# Fitting a helical minibinder to a hydrophobic surface bordered by charge

This site on a cyclic nucleotide-binding domain-containing protein posed a problem of mixed chemistry. Leucines and aromatic rings offered surface to bury, but they lay beside arginines, which are costly to shield from water without a polar partner. An 88-residue minibinder had to accommodate both.

Target sequence: MINTSTSLLGALRPEIRDRLLEHAREVSFAAGERIFNEGQRADRFWVLHTGSVTLDLHVPGRQAAVVETLGSGDLLGWSWLFRPYQWHLGAQALSPVRALEFDATVVRQLCEGDSVTGRAITHRVAEIVGHRLQAARTRLLDLYGPYGSGPMS

Starting binder: HSRKEIIEDALLGVLVGLAELLIVLKNRKIIDEELIEKLMDQIVETINDVRKLFPENPRAKETIEKIVEEVYKDPELKKMFEEAEKKQ

Modelled complex:
């Protein structure tokens, strides 16, 4: 199942998608595997093929708070786009995951290019990241309140 | 230090991310009025939340000042920011 509102590859024209795929390789994660932690260097990112990944924030004295759950077609990891290129959230496989892994350095250089391709990729990543940051803001505000885990939105 | 301080820092990180994304779109001349307006609304909403929830955080005050200064460098973004403030 592909979520088109957050899908990177599905929304790109075929020639642009093929340019990105030149920098991808298949990887897998076991259920429960920690993929990255906040603060670590953001030197790669993924597009999920199958399975689910949770984004989280670890606070002292509590289990990591789930910010968002990602599925098939979703972009995993957005901090590679912004200086200082460090993960703002952590990520953990909720199930067995198969994904495409990209070299963030190469893709960032492509996005910074002055080409139609670079602008198209940047635009699509910006749409996805904007949505992700909005979701993160909403969850962080909920966590800040007295009952941080409540069903508020 | 505290749990609330860590969440405050994370929320400031989100605010910075939203602002950087807006700047990237403008610098790359990516025309998507709906996305830019949505980002600006989120930036202003987050600024207001930060000012209300942790007004004594000096990092928050400094972060907001830098973002507003950067936004005000572009007359179109400044106008959008001021319009978003009126709606809040």
């Amino acid at each position: 199942m592909i979520n088109t509102s957050t899908s990177l590859l599905g929304a790109l024209r075929p020639e642009i998608r093929d340019r990105l795929l030149e920098h991808a390789r298949e990887v897998s994660f076991a259920a429960g595997e920690r993929i990255f932690n906040e603060g670590q260097r953001a030197d790669r990112f993924w597009v999920l093929h199958t399975g689910s990944v949770t984004l989280d924030l670890h606070v002292p004295g509590r289990q990591a708070a789930v910010v968002e759950t990602l599925g098939s077609g979703d972009l995993l990891g957005w901090s590679w786009l912004f200086r200082p290129y460090q993960w703002h959230l952590g990520a953990q496989a909720l199930s067995p995951v198969r994904a495409l892994e990209f070299d963030a350095t190469v893709v960032r250089q492509l996005c910074e290019g002055d080409s139609v391709t670079g602008r198209a990729i940047t635009h699509r990543v910006a749409e996805i990241v904007g949505h992700r940051l909005q979701a993160a803001r909403t969850r962080l505000l909920d966590l800040y309140g007295p009952y941080g885990s409540g069903p508020m939105s | 230090h505290s749990r609330k301080e860590i969440i405050e820092d994370a929320l400031l990180g989100v605010l910075v991310g939203l602002a950087e994304l807006l700047i990237v779109l403008k610098n790359r001349k990516i025309i998507d009025e709906e996305l830019i307006e949505k980002l600006m609304d989120q930036i202003v909403e987050t600024i207001n939340d930060v000012r209300k929830l942790f007004p004594e955080n000096p990092r928050a005050k400094e972060t907001i000042e830098k973002i507003v200064e950067e936004v005000y460098k572009d007359p179109e973004l400044k106008k959008m920011f001021e319009e978003a403030e009126k709606k809040q």

All structures and effects on binding were computed with a model, not measured.

Initially, the binder's first helix lay across target Phe82, Leu133, Leu140 and Tyr144, while its second presented polar groups to target Arg137. Each trial made several substitutions in the best binder so far, called the reference, so outcomes belonged to whole sets of changes.

## Trial 1: Ile7Glu, Leu11Thr, Val14Thr, Glu20Met

These first-helix substitutions ranked better than the start and became the reference. In a shifted pose, binder Met20 lay against target Trp78 and Leu89, plausibly a better match than glutamate against target Phe82. Binder Thr14 used its hydroxyl-bearing side chain in place of valine's hydrocarbon and hydrogen-bonded to the target's Ala136 backbone. Positions 7 and 11 gave up some hydrophobic contact.

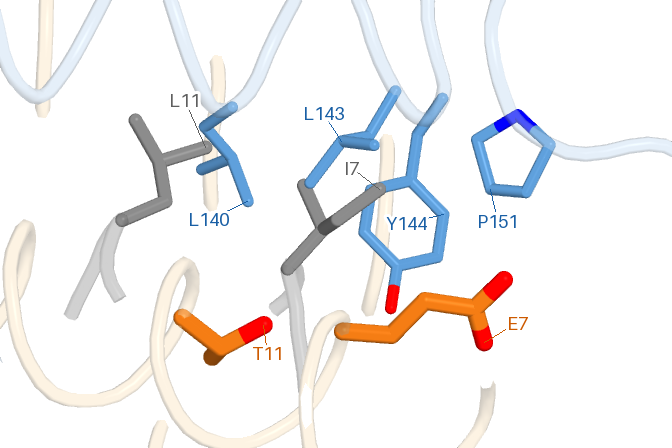
Ile7Glu and Leu11Thr near target Leu140 and Tyr144, with the old binder overlaid on the new pose (old side chains gray, new orange, target blue). Here and below, any dashes link polar atoms that lie close in one sampled model; a bond that most other predictions lack is treated as absent in the text.

## Trial 2: Thr14Phe, Ile23Met, Val24Arg, Gln42Met

The calculation strongly disfavored this set. Binder Phe14 reached target Trp78 and Leu89, but positions 14 and 42 both lost their hydrogen bonds to the target backbone. Binder Met23 disengaged, and Arg24 abandoned valine's contacts with target Ala126 and Val129, a nonpolar patch probably ill suited to charge.

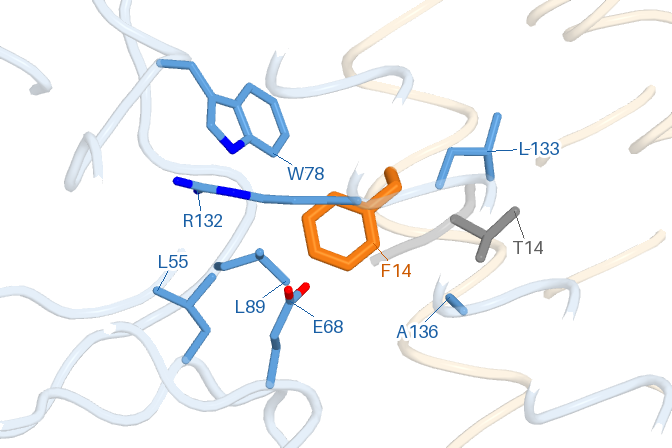
Thr14Phe among target Trp78, Leu89 and Ala136, with the old binder overlaid on the new pose.

## Trial 3: Asn27Asp, Gln42Ile, Leu53Lys, Lys61Arg

This variant ranked far worse. Binder Asp27 left target Phe82, and isoleucine at 42, in the second helix, could not reproduce glutamine's hydrogen bond to target Gly130. Binder Lys53 exchanged target Leu140 for Leu141, while position 61, in the third helix, stayed outside the interface.

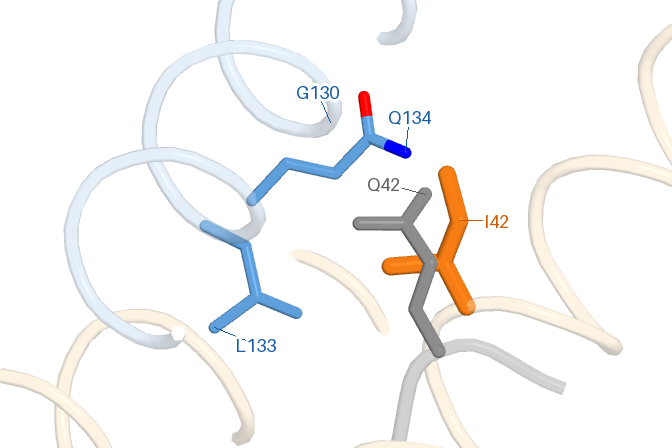
Gln42Ile beside target Gly130, Leu133 and Gln134.

## Trial 4: Arg3Val, Gly17Tyr, Thr46Tyr

Much weaker binding was predicted. Both tyrosines gained packing and hydrogen bonds, but the pose moved and binder Asp49 lost target Leu141. Large rings replacing small residues near target Leu133 may have displaced the helices. Position 3 had no lasting contact before or after.

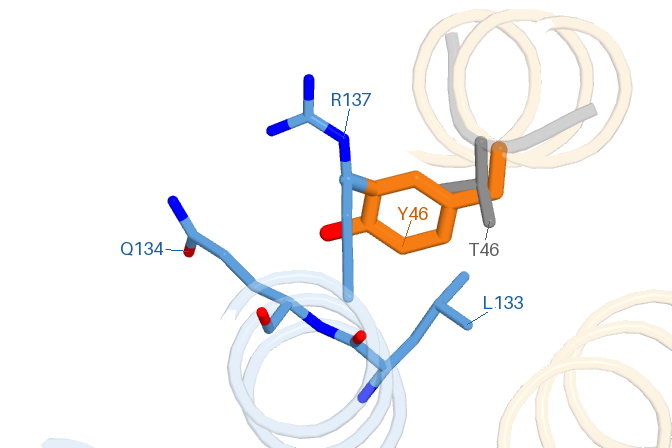
Thr46Tyr beside target Leu133, Gln134 and Arg137.

## Trial 5: Thr11Leu, Thr14Val, Leu53Lys

The result was far inferior by the score. Restoring two starting residues removed the hydroxyl at 14, and lysine put charge where leucine had covered target Leu140 and Tyr144. The model could not place this binder reliably, so no new contacts could explain the outcome.

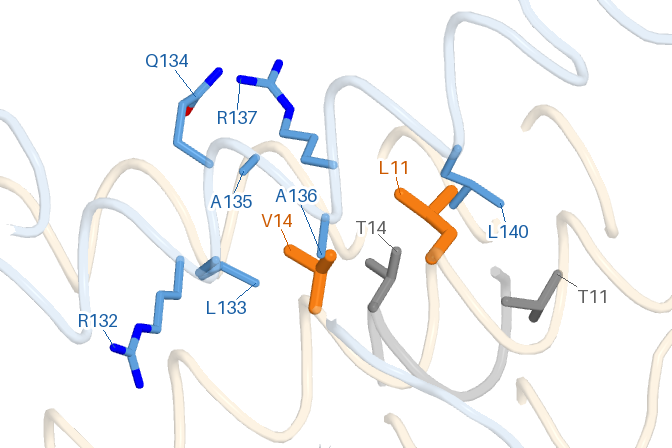
Thr14Val and Thr11Leu near target Ala136 and Leu140, with the variant overlaid on the earlier pose.

## Trial 6: Glu5Asp, Asp9Phe, Leu35Ser, Gln42Ser

These substitutions were predicted to destabilize the complex greatly. A salt bridge to target Arg62 was lost at binder position 9 and gained at 5. Binder Ser35 surrendered most of leucine's contact with target His123 and Glu127, and Ser42 bonded to target Gln134 instead of Gly130, perhaps loosening the second helix.

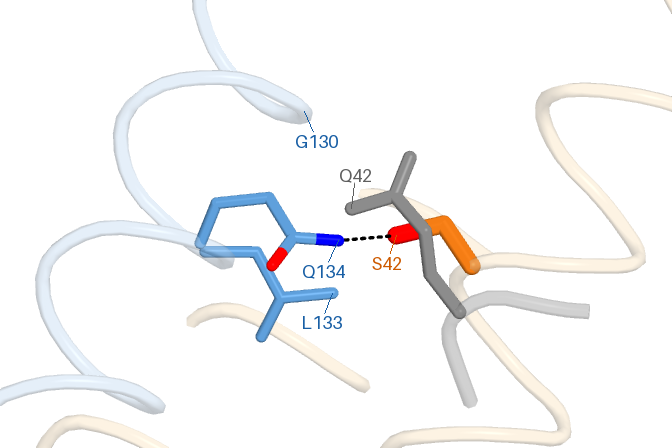
Gln42Ser beside target Gly130 and Gln134.

## Trial 7: Glu5Tyr, Gly17Trp, Asn27Met, Thr46Trp

This bulkier design ranked far worse. The tryptophans settled on the target helix carrying Leu133 and Arg137, but the binder moved and its Gln42 lost target Gly130 entirely. As in trial 4, rings at 17 and 46 may have demanded too much room.

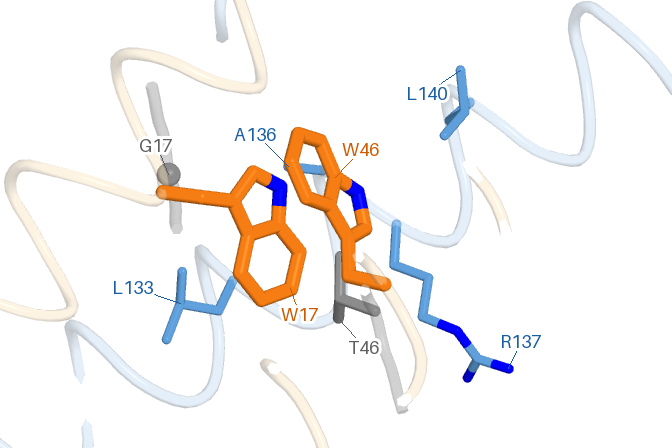
Gly17Trp and Thr46Trp against target Leu133, Ala136, Arg137 and Leu140.

## Trial 8: Ala10Glu, Leu39Ile, Glu45Asp, Leu53Phe

The combination was heavily disfavored by the calculation. Binder Glu10 gained a salt bridge to target Arg139, but Asp45, one methylene shorter than glutamate, lost the bridge to target Arg137. Binder Phe53 kept target Tyr144 while trading Leu140 for Leu141.

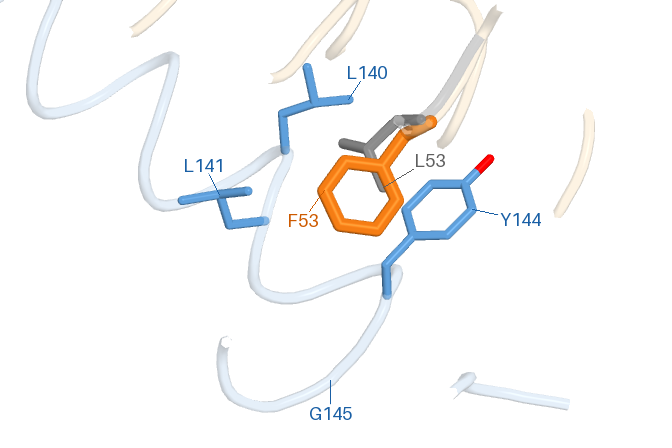
Leu53Phe near target Leu140, Leu141 and Tyr144.

## Trial 9: Glu8Tyr, Thr11Phe, Leu18Val

This variant was predicted to bind much more weakly. Both new rings met target Leu140 in an altered pose, and binder Val18 added target Trp78 and Val129. Position 8 lost its salt bridge to target Arg62, a loss the added packing may not have repaid.

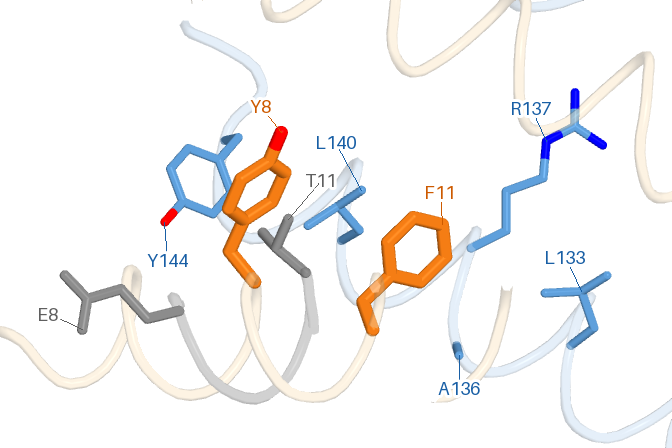
Thr11Phe and Glu8Tyr near target Leu140 and Tyr144, with the old binder overlaid on the new pose.

## Trial 10: Leu21Arg, Ile43Ala, Glu45Val

By the score, this set was far inferior. Binder Leu21 had covered target Val129, Gly130 and Leu133, whereas arginine offered only a backbone hydrogen bond, probably a poor exchange on nonpolar surface. Binder Val45 could not pair with target Arg137, and the pose changed.

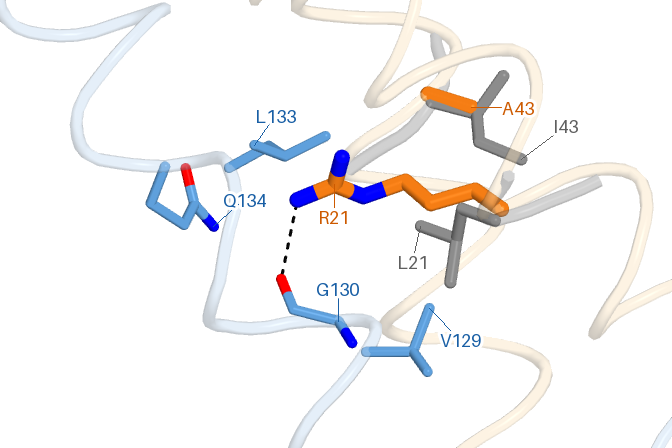
Leu21Arg and Ile43Ala with target Val129, Gly130 and Leu133.

## Trial 11: Glu7Asp, Ile23Thr, Gln42Arg, Glu45Arg

The design ranked far worse. Binder Asp7 and Thr23 gained hydrogen bonds to target Tyr144 and His88, respectively, and binder Arg42 kept the bond to target Gly130. At 45, however, a positive charge now faced target Arg137, suggesting that repulsion had replaced attraction.

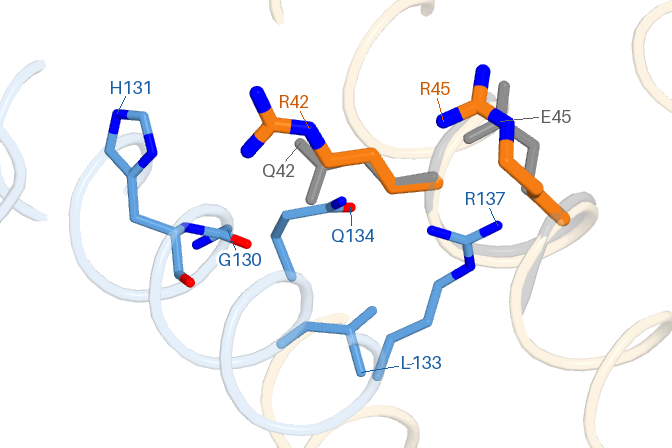
Gln42Arg and Glu45Arg near target Gly130 and Arg137.

## Trial 12: Gln42Asn, Ile43Val, Asp49Thr

The calculation favored this set, and all three substitutions entered the reference. The shorter amide of binder Asn42 kept the bond to target Gly130 while adding contact with Leu133 and a hydrogen bond to Arg137. Binder Thr49 traded a salt bridge for packing against that arginine, and binder Thr46 gained a hydrogen bond to it. This network plausibly suited the arginine's several donor groups. Position 43 stayed clear of the target.

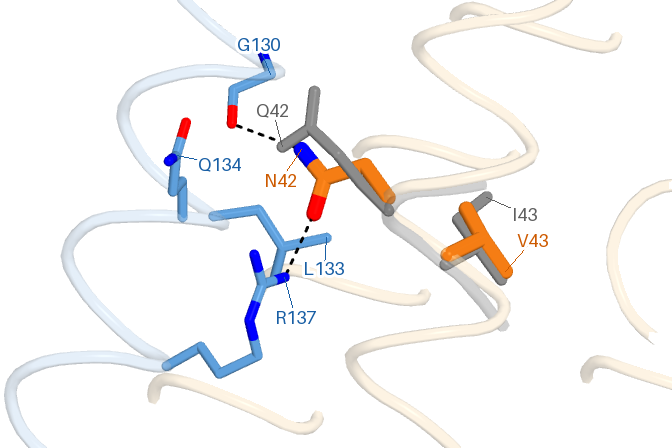
Gln42Asn and Ile43Val with target Gly130, Leu133 and Arg137.

## Trial 13: Val24Leu, Arg28Phe, Glu45Lys

Against the new reference, this variant ranked worse. Binder Leu24 added target Trp78, and Phe28, in the connecting loop, found target Phe82, Thr122 and Ala126. Binder Lys45 brought like charge beside target Arg137, which may have outweighed those gains.

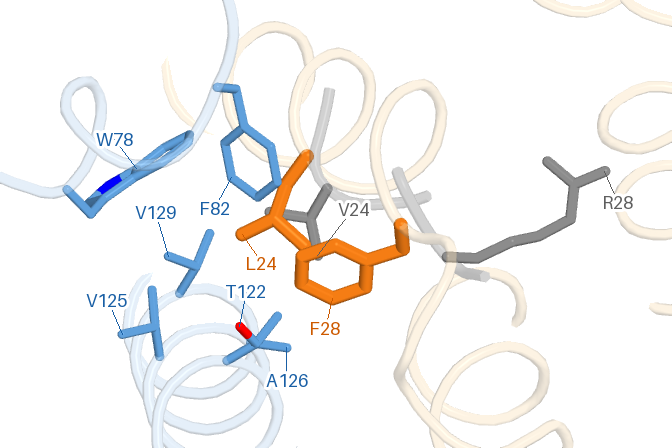
Val24Leu and Arg28Phe near target Trp78, Phe82 and Thr122.

## Trial 14: Val24Leu, Arg28Phe, Ile30Val

Substantial destabilization was predicted. Binder Phe28 touched target Phe82 while Leu24 left it, and binder Val30 retained target Thr122. Farther away, contacts with target Leu57 and Val66 disappeared. Since binder Glu45 was intact here, charge reversal may not have been the previous trial's only problem.

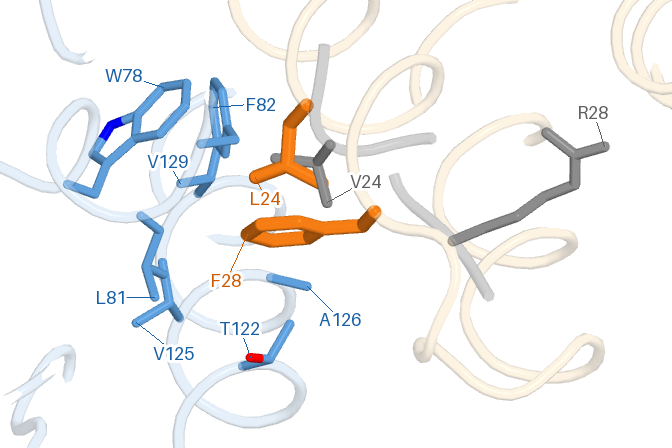
Val24Leu and Arg28Phe near target Phe82, Ala126 and Val129.

## Trial 15: Glu8Lys, Leu18Trp, Asn42Glu, Glu45Gln

This set proved far inferior by the score. Binder Glu42 took over the salt bridge to target Arg137 from position 45 but lost the bond to target Gly130. Binder Lys8 could not pair with target Arg62, and the bulky Trp18 lost leucine's contact with target Leu133.

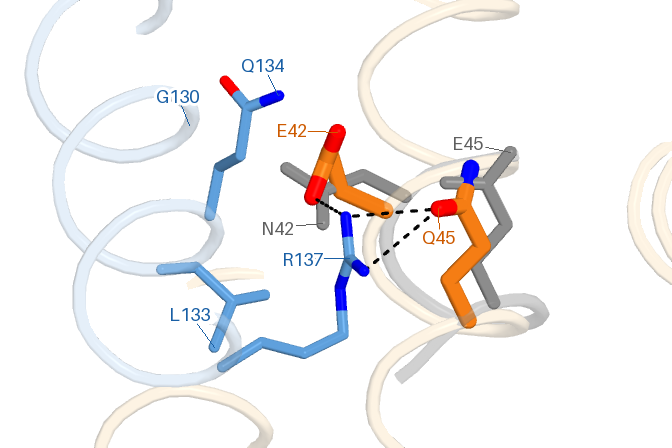
Asn42Glu and Glu45Gln near target Gly130 and Arg137.

## Trial 16: Arg3Gln, Glu5Leu, Ala10Val, Asn42Leu

The variant was predicted to bind more weakly. Binder Leu42 rested on target Gly130, Leu133 and Gln134, but its hydrocarbon could not replace the amide's hydrogen bonds. The binder also repositioned, breaking the salt bridges from its Glu8 and Asp9 to target Arg62.

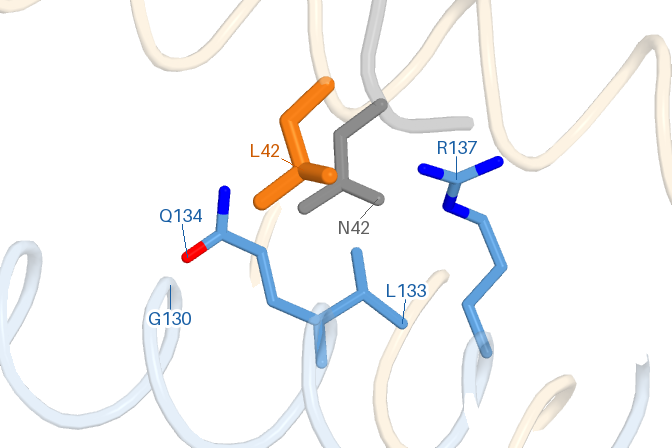
Asn42Leu beside target Gly130, Leu133 and Gln134.

## Trial 17: Glu5Tyr, Thr11Met, Asn42Ala, Phe54Met

The calculation strongly disfavored these substitutions. Binder Ala42 lost asparagine's hydrogen bonds and only grazed target Leu133, while Met54 in the binder's loop lacked phenylalanine's close contact with target Leu140 and Tyr144. Again the pose moved and the bridges to target Arg62 broke.

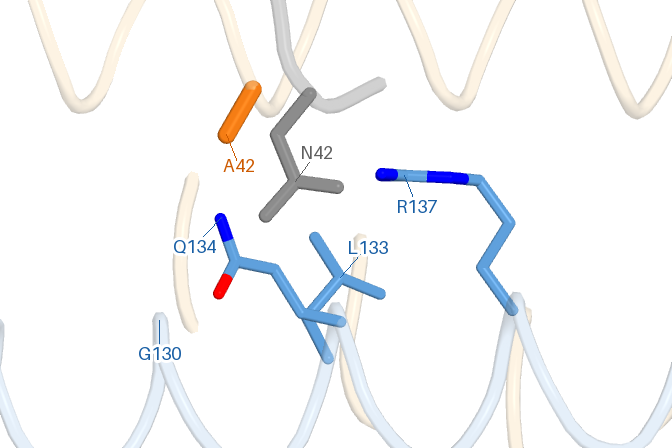
Asn42Ala beside target Gly130, Leu133 and Arg137.

## The resulting design

The best design came from trial 12 and ranked far better than the start. It carried Ile7Glu, Leu11Thr, Val14Thr, Glu20Met, Gln42Asn, Ile43Val and Asp49Thr, and its interface was predicted with confidence.

Final binder: HSRKEIEEDATLGTLVGLAMLLIVLKNRKIIDEELIEKLMDNVVETINTVRKLFPENPRAKETIEKIVEEVYKDPELKKMFEEAEKKQ

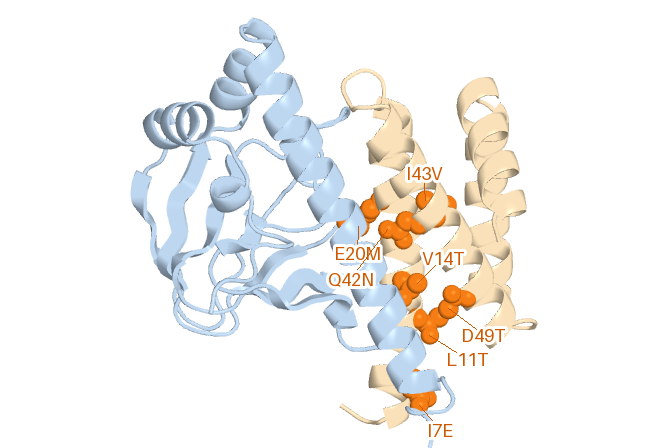
The final complex, with the target pale blue, the binder pale orange and side chains changed from the start as orange spheres.

## What this target wanted from a binder

Because no substitution was tested alone, these preferences remained inferences. The predictions favored medium-sized hydrophobic side chains at binder positions 18, 20, 21, 23 and 24, covering target Trp78, Phe82, Leu89, Val129 and Leu133. Binder Leu53 and Phe54 similarly covered target Leu140 and Tyr144.

Around this packing, they favored precisely placed polar groups: binder Thr14 and Asn42 bonded to the target backbone at Ala136 and Gly130, and acids at 8 and 9 paired with target Arg62. Binder Asn42, Glu45 and Thr46 together engaged target Arg137.

The predictions disfavored sets that replaced binder Glu45, put arginine at 21 or 24, placed large rings at 17 and 46, or combined Leu24 with Phe28. Extra contacts were a poor guide, since the variants that gained them often lost a salt bridge or backbone hydrogen bond and ranked worse.